The target was a putative enzyme related to lactoylglutathione lyase, from Micrococcaceae.

Target sequence: MKIDQAHVLVNDQDAAKAFYTEVLGFEVETDFASGDFRWLALRAPGPDAGAALVLGRAEGAAVAFQNETRLAGMPAFVLTLTGGHEEFERIRARGAEVISEPQQQEYGGTDALINDTVGNIICLHQD

Starting antibody Fv, numbered sequentially along each chain: VH: EVQLVQSGAEVKKPGESLKISCKGSGYTFTDYVIGWVRQMPGKGLEWMGYIIPQVLVTRYSEKFKVQVTISADKSISTAYLQWSSLKASDTAMYYCARVLGLIRGYGNLYVWGQGTLVTVSS VL: DIVMTQTPLSLSVTPGQPASISCRSSQSLLVPHMPIQLHWYLQKPGQSPQLLIYEVSNRASGVPDRFSGSGSGTDFTLKISRVEAEDVGVYYCMQSLFLQGTFGQGTKVEIK

Modelled complex:
């Protein structure tokens, strides 16, 4: 079995779409709106793309949850950069705010943290 | 300049109520978590809990969960710590503190109020 | 609750000499892909606490480079390479894993 899609809370779906497509290079799978509802699903490019991310607007109790997880230092998700350090530098060059520079980790690999500008920390992992 | 200014010292008797304040200035109040820290006379620091002003959600350490109420008034950029019935054991210095930044954790308490001394004696 | 234990509880240092403070947690603070939520504070006499080090090793703004932090898992260390008179006070470690914060007991640093 595999995960086909997962939900990520964002505080602004328009800003999230811009960041995830323009900075991270994600591709739009579905962008449907009806009234105040919007289904925004994105996926990493290429054949090794994992689950689609459904970027849902945080409301009510979900706002507190998003804030608390971010303040705890919990990444909303971990993204493995198949292009390695060069891919990290391209993401930075496109305007990503780097919270923590790439560092070798004792559990294996190299981790960096970035701000997705919509309320989340993202871990950028390199094998 | 980012500042937290706390209300003045209080001298109270057991059983009385009390509400102390922490007013933030020089930043957008609703963007940052405010935490509360107790220091009993001659003792160390104790984490009490925090409030997320944007949504007025509070979380308490287990020790303080039923002893105090944390609240905020967004319209005047002020957080509060409140007791319904003070005890002599509530005698302490109380600090409010704001986190370092929007993306860093609450354990990064960078801006501190000056403290409010609460003395509870018969 | 995660218990934070500092050693020593009191430290008397000749000016210009190094000092080292140990902080141990009752359980590991290491969670893969998360920064370790271990911080250091200084409370100078008569003052509010001030943040020195956050997330193990990052100096807060304005903190001199003679202060350094290290560690992982359950064992953490704050080092002062050359103690100065202005460094006197009580040093606290604090963990904030999953927003469940606890402080160590404090280490009082004095000048000999």
């Amino acid at each position: 079995m595999k995960i086909d899609q997962a939900h990520v809370l964002v505080n602004d779906q328009d800003a999230a779409k811009a960041f995830y497509t323009e900075v991270l290079g994600f591709e739009v799978e579905t962008d449907f709106a009806s009234g105040d509802f919007r289904w925004l699903a994105l996926r990493a490019p290429g054949p090794d793309a994992g689950a689609a991310l459904v970027l849902g607007r945080a409301e009510g109790a979900a706002v507190a949850f998003q804030n608390e997880t971010r303040l705890a230092g919990m990444p909303a998700f971990v993204l493995t950069l198949t292009g390695g350090h060069e891919e990290f530098e391209r993401i930075r060059a496109r305007g990503a705010e780097v919270i923590s520079e790439p560092q070798q980790q004792e559990y294996g690999g190299t981790d960096a943290l970035i701000n997705d500008t919509v309320g989340n920390i993202i871990c950028l992992h390199q094998d | 300049e980012v500042q937290l200014v706390q209300s003045g010292a209080e001298v109270k008797k057991p059983g009385e109520s009390l509400k102390i304040s922490c007013k933030g200035s020089g930043y957008t109040f609703t963007d940052y978590v405010i935490g509360w820290v107790r220091q009993m006379p001659g003792k160390g620091l104790e984490w009490m809990g925090y409030i997320i002003p944007q949504v007025l959600v509070t979380r308490y350490s287990e020790k303080f969960k039923v002893q105090v109420t944390i609240s905020a008034d967004k319209s005047i950029s002020t957080a509060y710590l409140q007791w319904s019935s003070l005890k002599a054991s509530d005698t302490a210095m109380y600090y409010c503190a704001r986190v370092l930044g929007l993306i860093r954790g609450y354990g990064n308490l960078y801006v501190w109020g000056q403290g409010t001394l609460v003395t509870v004696s018969s | 609750d995660i218990v934070m234990t500092q050693t020593p509880l009191s430290l008397s240092v000749t000016p210009g000499q190094p000092a080292s403070i140990s902080c141990r947690s009752s359980q590991s603070l290491l969670v893969p892909h998360m920064p370790i939520q271990l911080h250091w504070y200084l409370q100078k006499p008569g003052q509010s606490p001030q943040l020195l080090i956050y997330e193990v090793s990052n100096r807060a703004s304005g903190v001199p480079d003679r202060f350094s932090g290290s560690g992982s898992g359950t064992d953490f260390t704050l080092k002062i390479s050359r103690v100065e008179a202005e460094d006197v006070g009580v040093y606290y470690c604090m963990q904030s894993l999953f927003l469940q914060g606890t402080f160590g007991q404090g280490t009082k640093v004095e000048i000999k």

All structures and binding outcomes described here were predicted by computation, and none was measured.

The first design combined heavy-chain Y50A with light-chain L30V and M34Q, and was predicted to destabilize the complex severely. Heavy-chain Y50 had hydrogen-bonded to target E68, while light-chain L30 had rested against target E106 and Y107, and light-chain M34 against target G73 and M74. The altered antibody could not be placed reliably, so the damage could not be traced to one change. The starting sequence remained the working design.

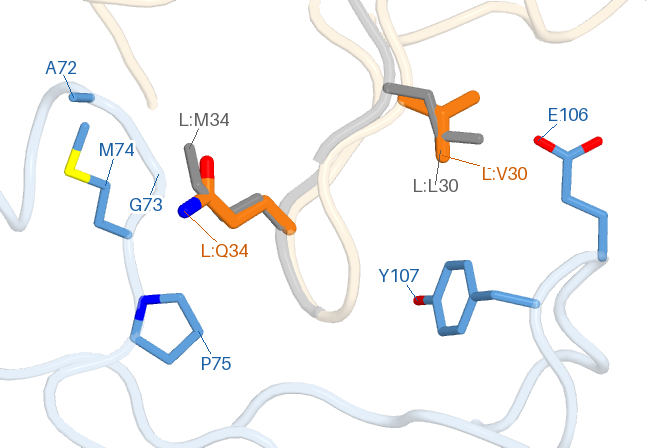
Light-chain M34Q and L30V near target G73, M74, E106 and Y107, with old side chains gray, new ones orange and target residues blue. Here and below, any dashes link polar atoms that lie close in one sampled model; a bond that most other predictions lack is treated as absent in the text.

Heavy-chain Y106A, in CDR-H3, was predicted to be helpful and entered the working design. The tyrosine had shared a backbone hydrogen bond with target L71, whereas alanine only grazed that residue. These contacts did not explain the gain, although less bulk may have let the loop fit more easily.

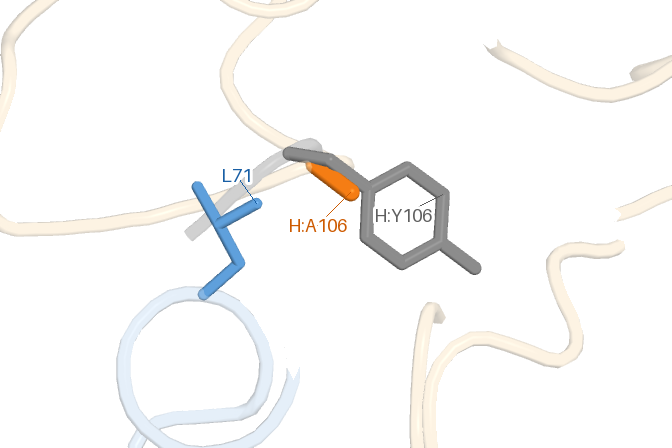
Heavy-chain Y106A beside target L71.

Pairing heavy-chain Y50V and R59Q in CDR-H2 was predicted to be very harmful, and neither was kept. Both original residues had held target E68, tyrosine through a hydrogen bond and arginine through a salt bridge. Valine made no lasting contact and glutamine hardly reached the glutamate, suggesting that the carboxylate needed at least one of its old partners. Nearby packing on target A64 also disappeared.

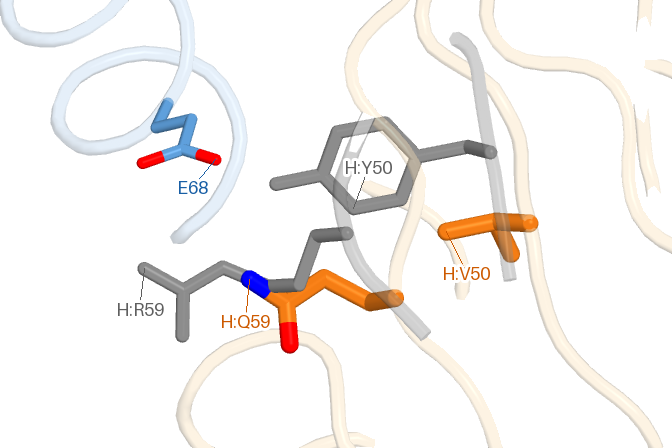
Heavy-chain R59Q and Y50V with target E68.

On its own, light-chain H33I in CDR-L1 was predicted to destabilize the complex greatly, so histidine stayed. It had nestled against target V78, C123 and H125, with a hydrogen bond to target D111 and a backbone hydrogen bond to target Y107. Isoleucine gave no dependable binding arrangement, probably because a branched hydrocarbon could not replace a flat ring that both packed and hydrogen-bonded.

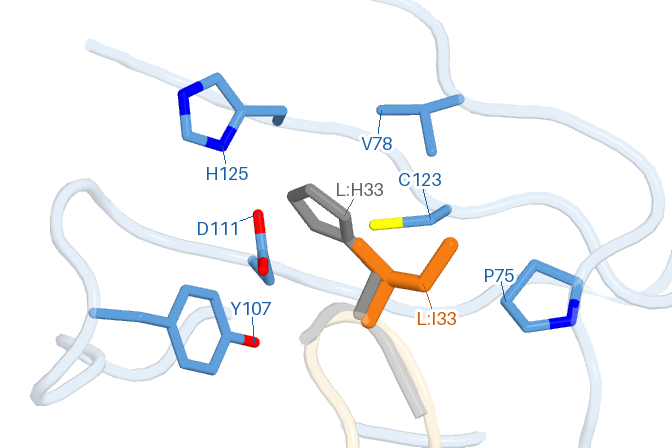
Light-chain H33I among target V78, Y107, D111, C123 and H125.

A design with heavy-chain V55A and L102W was predicted to be strongly harmful and was set aside. Alanine retained the valine's contact with target A64 but lost target V63. Tryptophan preserved a backbone hydrogen bond to target R70 and added packing against target R70 and G119. Either the shorter CDR-H2 side chain or the bulkier CDR-H3 one could have been responsible.

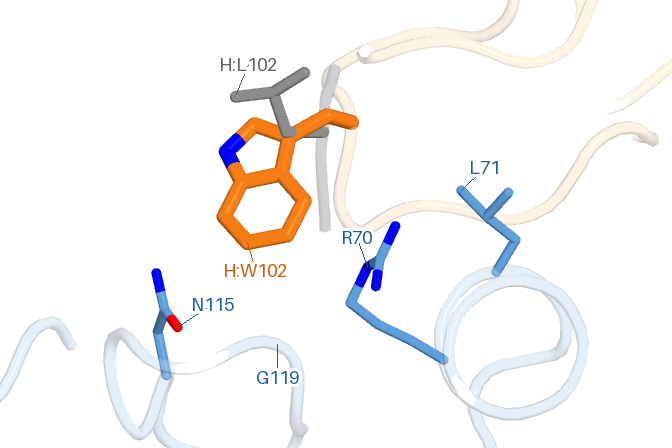
Heavy-chain L102W near target R70, L71, N115 and G119.

Together, heavy-chain V33A, Q54L and I103S were predicted to stabilize the complex, and all three were carried forward. Alanine in CDR-H1 still met target L71, and leucine, like the glutamine before it, only skimmed the target. Serine kept contact with target I99 and I121 but gave up R70 and N115. Heavy-chain Y50 and I52 gained packing on target L71, and heavy-chain V57 on target E68. Smaller side chains may have let the antibody settle against this helix, though no change could be credited individually.

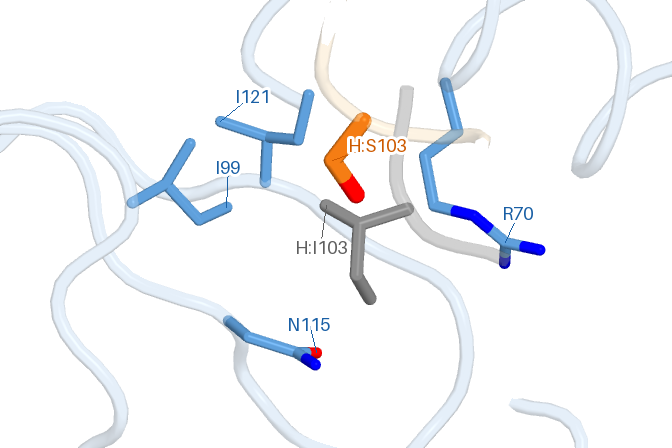
Heavy-chain I103S with target R70, I99, N115 and I121.

Heavy-chain V55Y and S103G, combined with light-chain L99F, were predicted to destabilize the complex sharply and were dropped. Previously, the valine had contacted target V63 and A64, the serine target I99 and I121, and the leucine target E68, L71 and A72. No trustworthy placement emerged. The new rings may have crowded the helix, or glycine may have loosened CDR-H3.

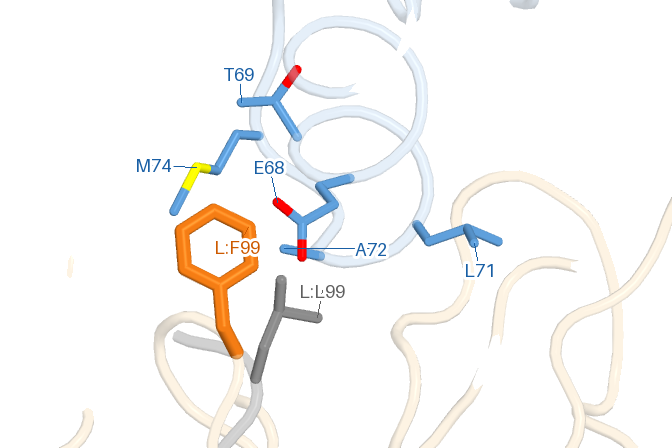
Light-chain L99F beside target E68, L71, A72 and M74.

Heavy-chain L102D with the reversion A106Y was predicted to be harmful, leaving the working design unchanged. By this stage, the leucine and alanine each packed against target L71 and hydrogen-bonded to its backbone. Aspartate made no persistent contact, while tyrosine lay against target A72, G73, I99 and I121. Heavy-chain A33 and Y50 also lost target L71, suggesting that the new contacts were a poor trade for enclosing it.

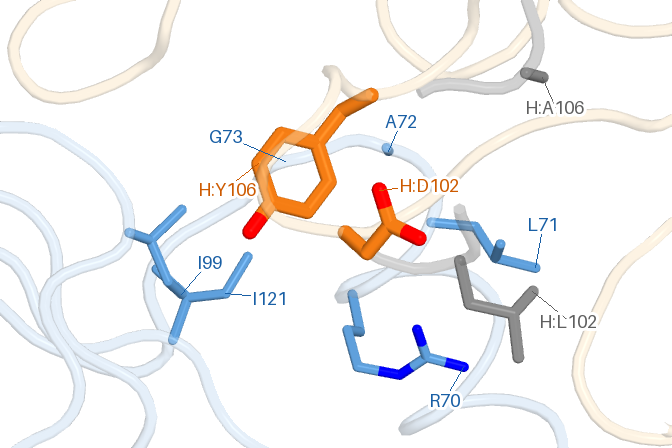
Heavy-chain A106Y and L102D near target L71, A72, G73, I99 and I121, with the old binder overlaid on the new pose.

The combination of heavy-chain Y50V, L54P and L102N was predicted to be highly harmful and was not retained. Valine lost the tyrosine's hydrogen bond to target E68 and its packing on target L71. Proline still only brushed target N67, and asparagine made its backbone hydrogen bond to target R70 instead of L71. Losing the tyrosine was a plausible cause, since every design lacking it fared badly, but it was never replaced alone.

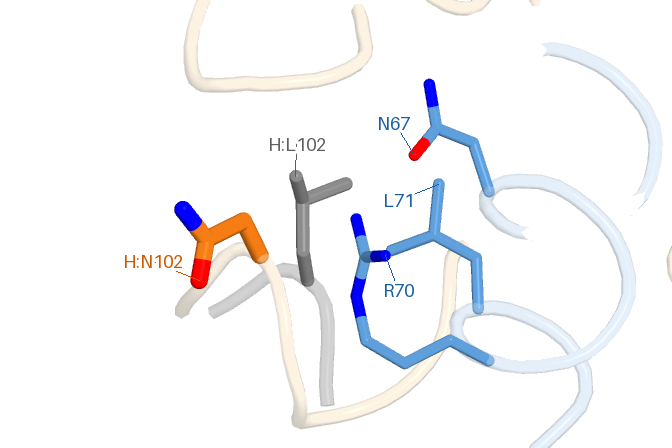
Heavy-chain L102N with target N67, R70 and L71.

Heavy-chain A106F was predicted to destabilize the complex markedly, and alanine was kept. Phenylalanine leaned on target G73, giving up the alanine's packing and backbone hydrogen bond with target L71. Heavy-chain A33 and Y50 again lost that leucine. Taken with the tyrosine results, this suggested that an aromatic ring here disturbed the fit around the helix.

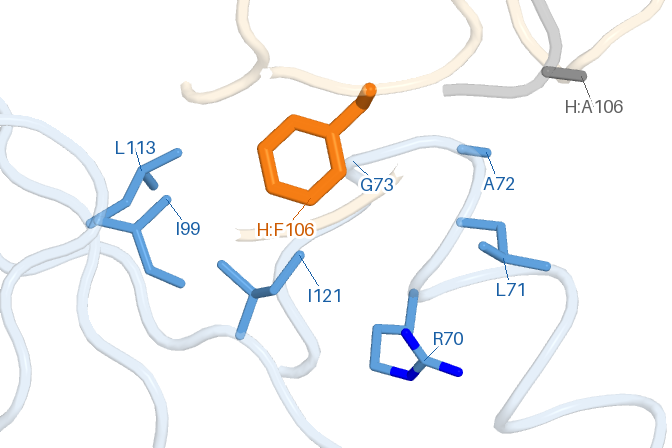
Heavy-chain A106F near target L71, G73, I99 and I121, with the old binder superimposed on the new pose.

Introducing heavy-chain R59I, G101T and L102Q was predicted to be harmful, so the working design stood. Isoleucine could not maintain the salt bridge to target E68, and heavy-chain Y50 lost its hydrogen bond there too. Threonine lacked even the glycine's faint contact with target L71, while glutamine exchanged the leucine's hold on L71 for a backbone hydrogen bond to target R70. Either site could have accounted for the loss.

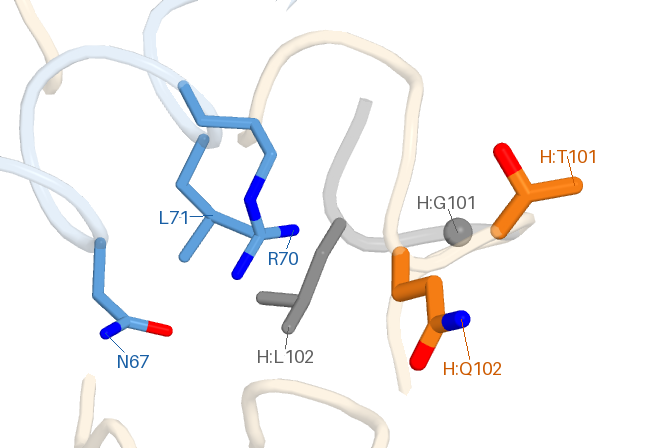
Heavy-chain L102Q and G101T beside target N67, R70 and L71.

Heavy-chain L56S was predicted to be harmless, but offered no clear gain and was not adopted. Neither residue engaged the target consistently, which probably explained the tolerance at this CDR-H2 position. Heavy-chain L102 lost its packing on target R70 without evident cost.

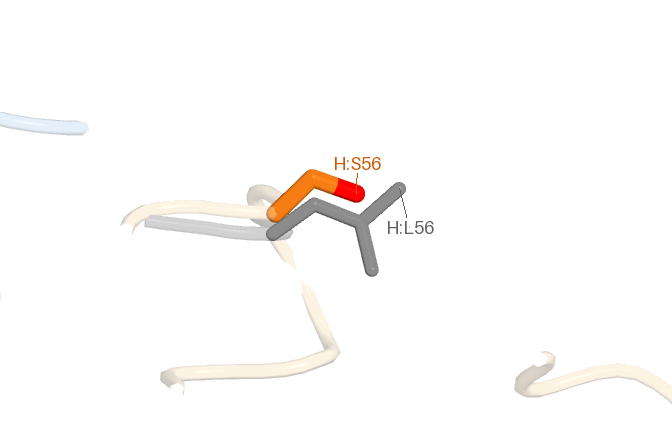
Heavy-chain L56S, with no target residue near enough to draw.

Heavy-chain L102N, this time with light-chain P35K, was predicted to stabilize the complex, and both joined the working design. Asparagine shed the leucine's packing on target R70 and L71 but kept the backbone hydrogen bond with L71. Lysine preserved the proline's contact with target L113, and its long, amine-tipped side chain suited a new hydrogen bond to target Q103. That bond may have contributed, although the two changes were not separated.

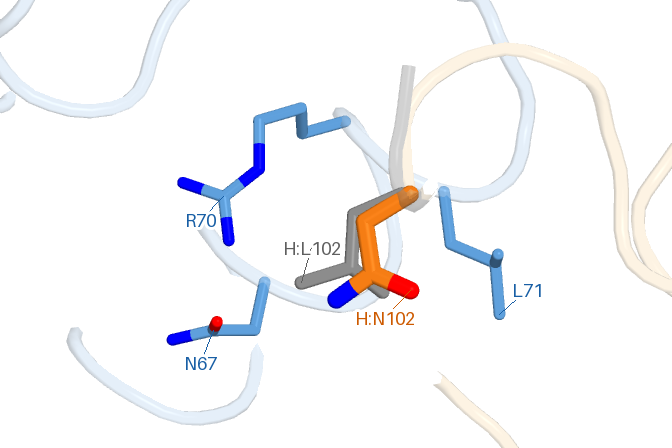
Heavy-chain L102N alongside target N67, R70 and L71.

Heavy-chain N102P was predicted to be very harmful and was discarded. The backbone hydrogen bond with target L71 gave way to one with target R70. Proline has no amide hydrogen and restricts the backbone, either of which could have disfavored the earlier pairing.

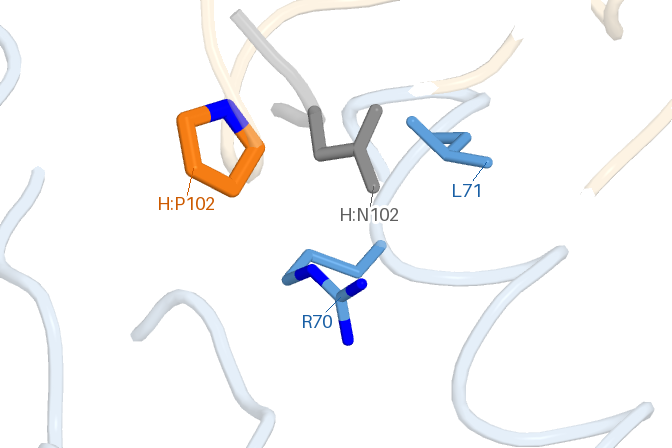
Heavy-chain N102P with target R70 and L71.

Heavy-chain R104L was predicted to destabilize the complex severely, so arginine remained. It had hydrogen-bonded to the backbone of target I99, whereas leucine, with no side-chain donor, only grazed target R70, L71 and I99. Heavy-chain N102 also lost its bond with target L71, suggesting that arginine had helped position the loop.

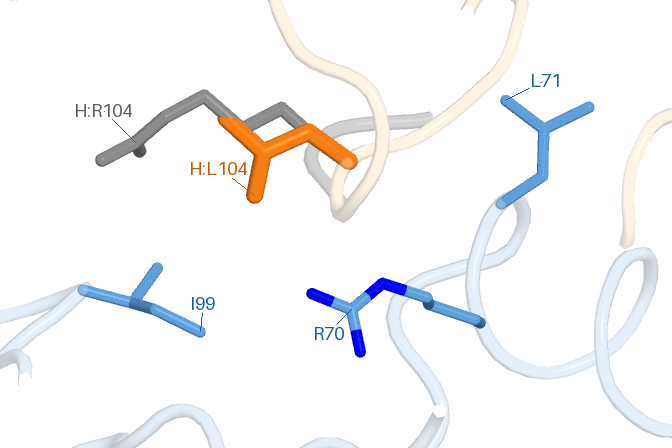
Heavy-chain R104L near target R70, L71 and I99.

The best design carried heavy-chain V33A, Q54L, L102N, I103S and Y106A, plus light-chain P35K. Together these were predicted to stabilize the complex greatly relative to the start, and the interface was modelled with confidence.

Final sequence: VH: EVQLVQSGAEVKKPGESLKISCKGSGYTFTDYAIGWVRQMPGKGLEWMGYIIPLVLVTRYSEKFKVQVTISADKSISTAYLQWSSLKASDTAMYYCARVLGNSRGAGNLYVWGQGTLVTVSS VL: DIVMTQTPLSLSVTPGQPASISCRSSQSLLVPHMKIQLHWYLQKPGQSPQLLIYEVSNRASGVPDRFSGSGSGTDFTLKISRVEAEDVGVYYCMQSLFLQGTFGQGTKVEIK

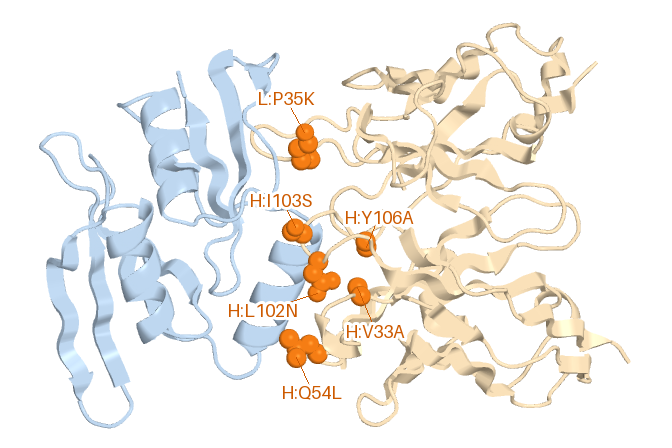
The whole final complex, with the target pale blue, the binder pale orange and side chains differing from the start as orange spheres.

Overall, the predictions favored a binder that gripped the target helix at E68 and L71. The glutamate was best served by a hydrogen-bonding aromatic and a positive charge, heavy-chain Y50 and R59. The leucine was enclosed by heavy-chain A33, Y50 and I52 and light-chain L99, while its backbone paired with heavy-chain N102 and G105. The preferred heavy-chain loop also had a small residue at 106, accepted serine at 103, and used R104 to reach the backbone of target I99.

On the light chain, the predictions favored the polar ring of H33 beside target D111, hydrophobic side chains against target M74 and Y107, and K35 reaching target Q103. They argued against replacing that histidine with isoleucine and, on the heavy chain, against aromatics at 106, proline at 102, leucine at 104 and combinations that stripped target E68 of its polar partners.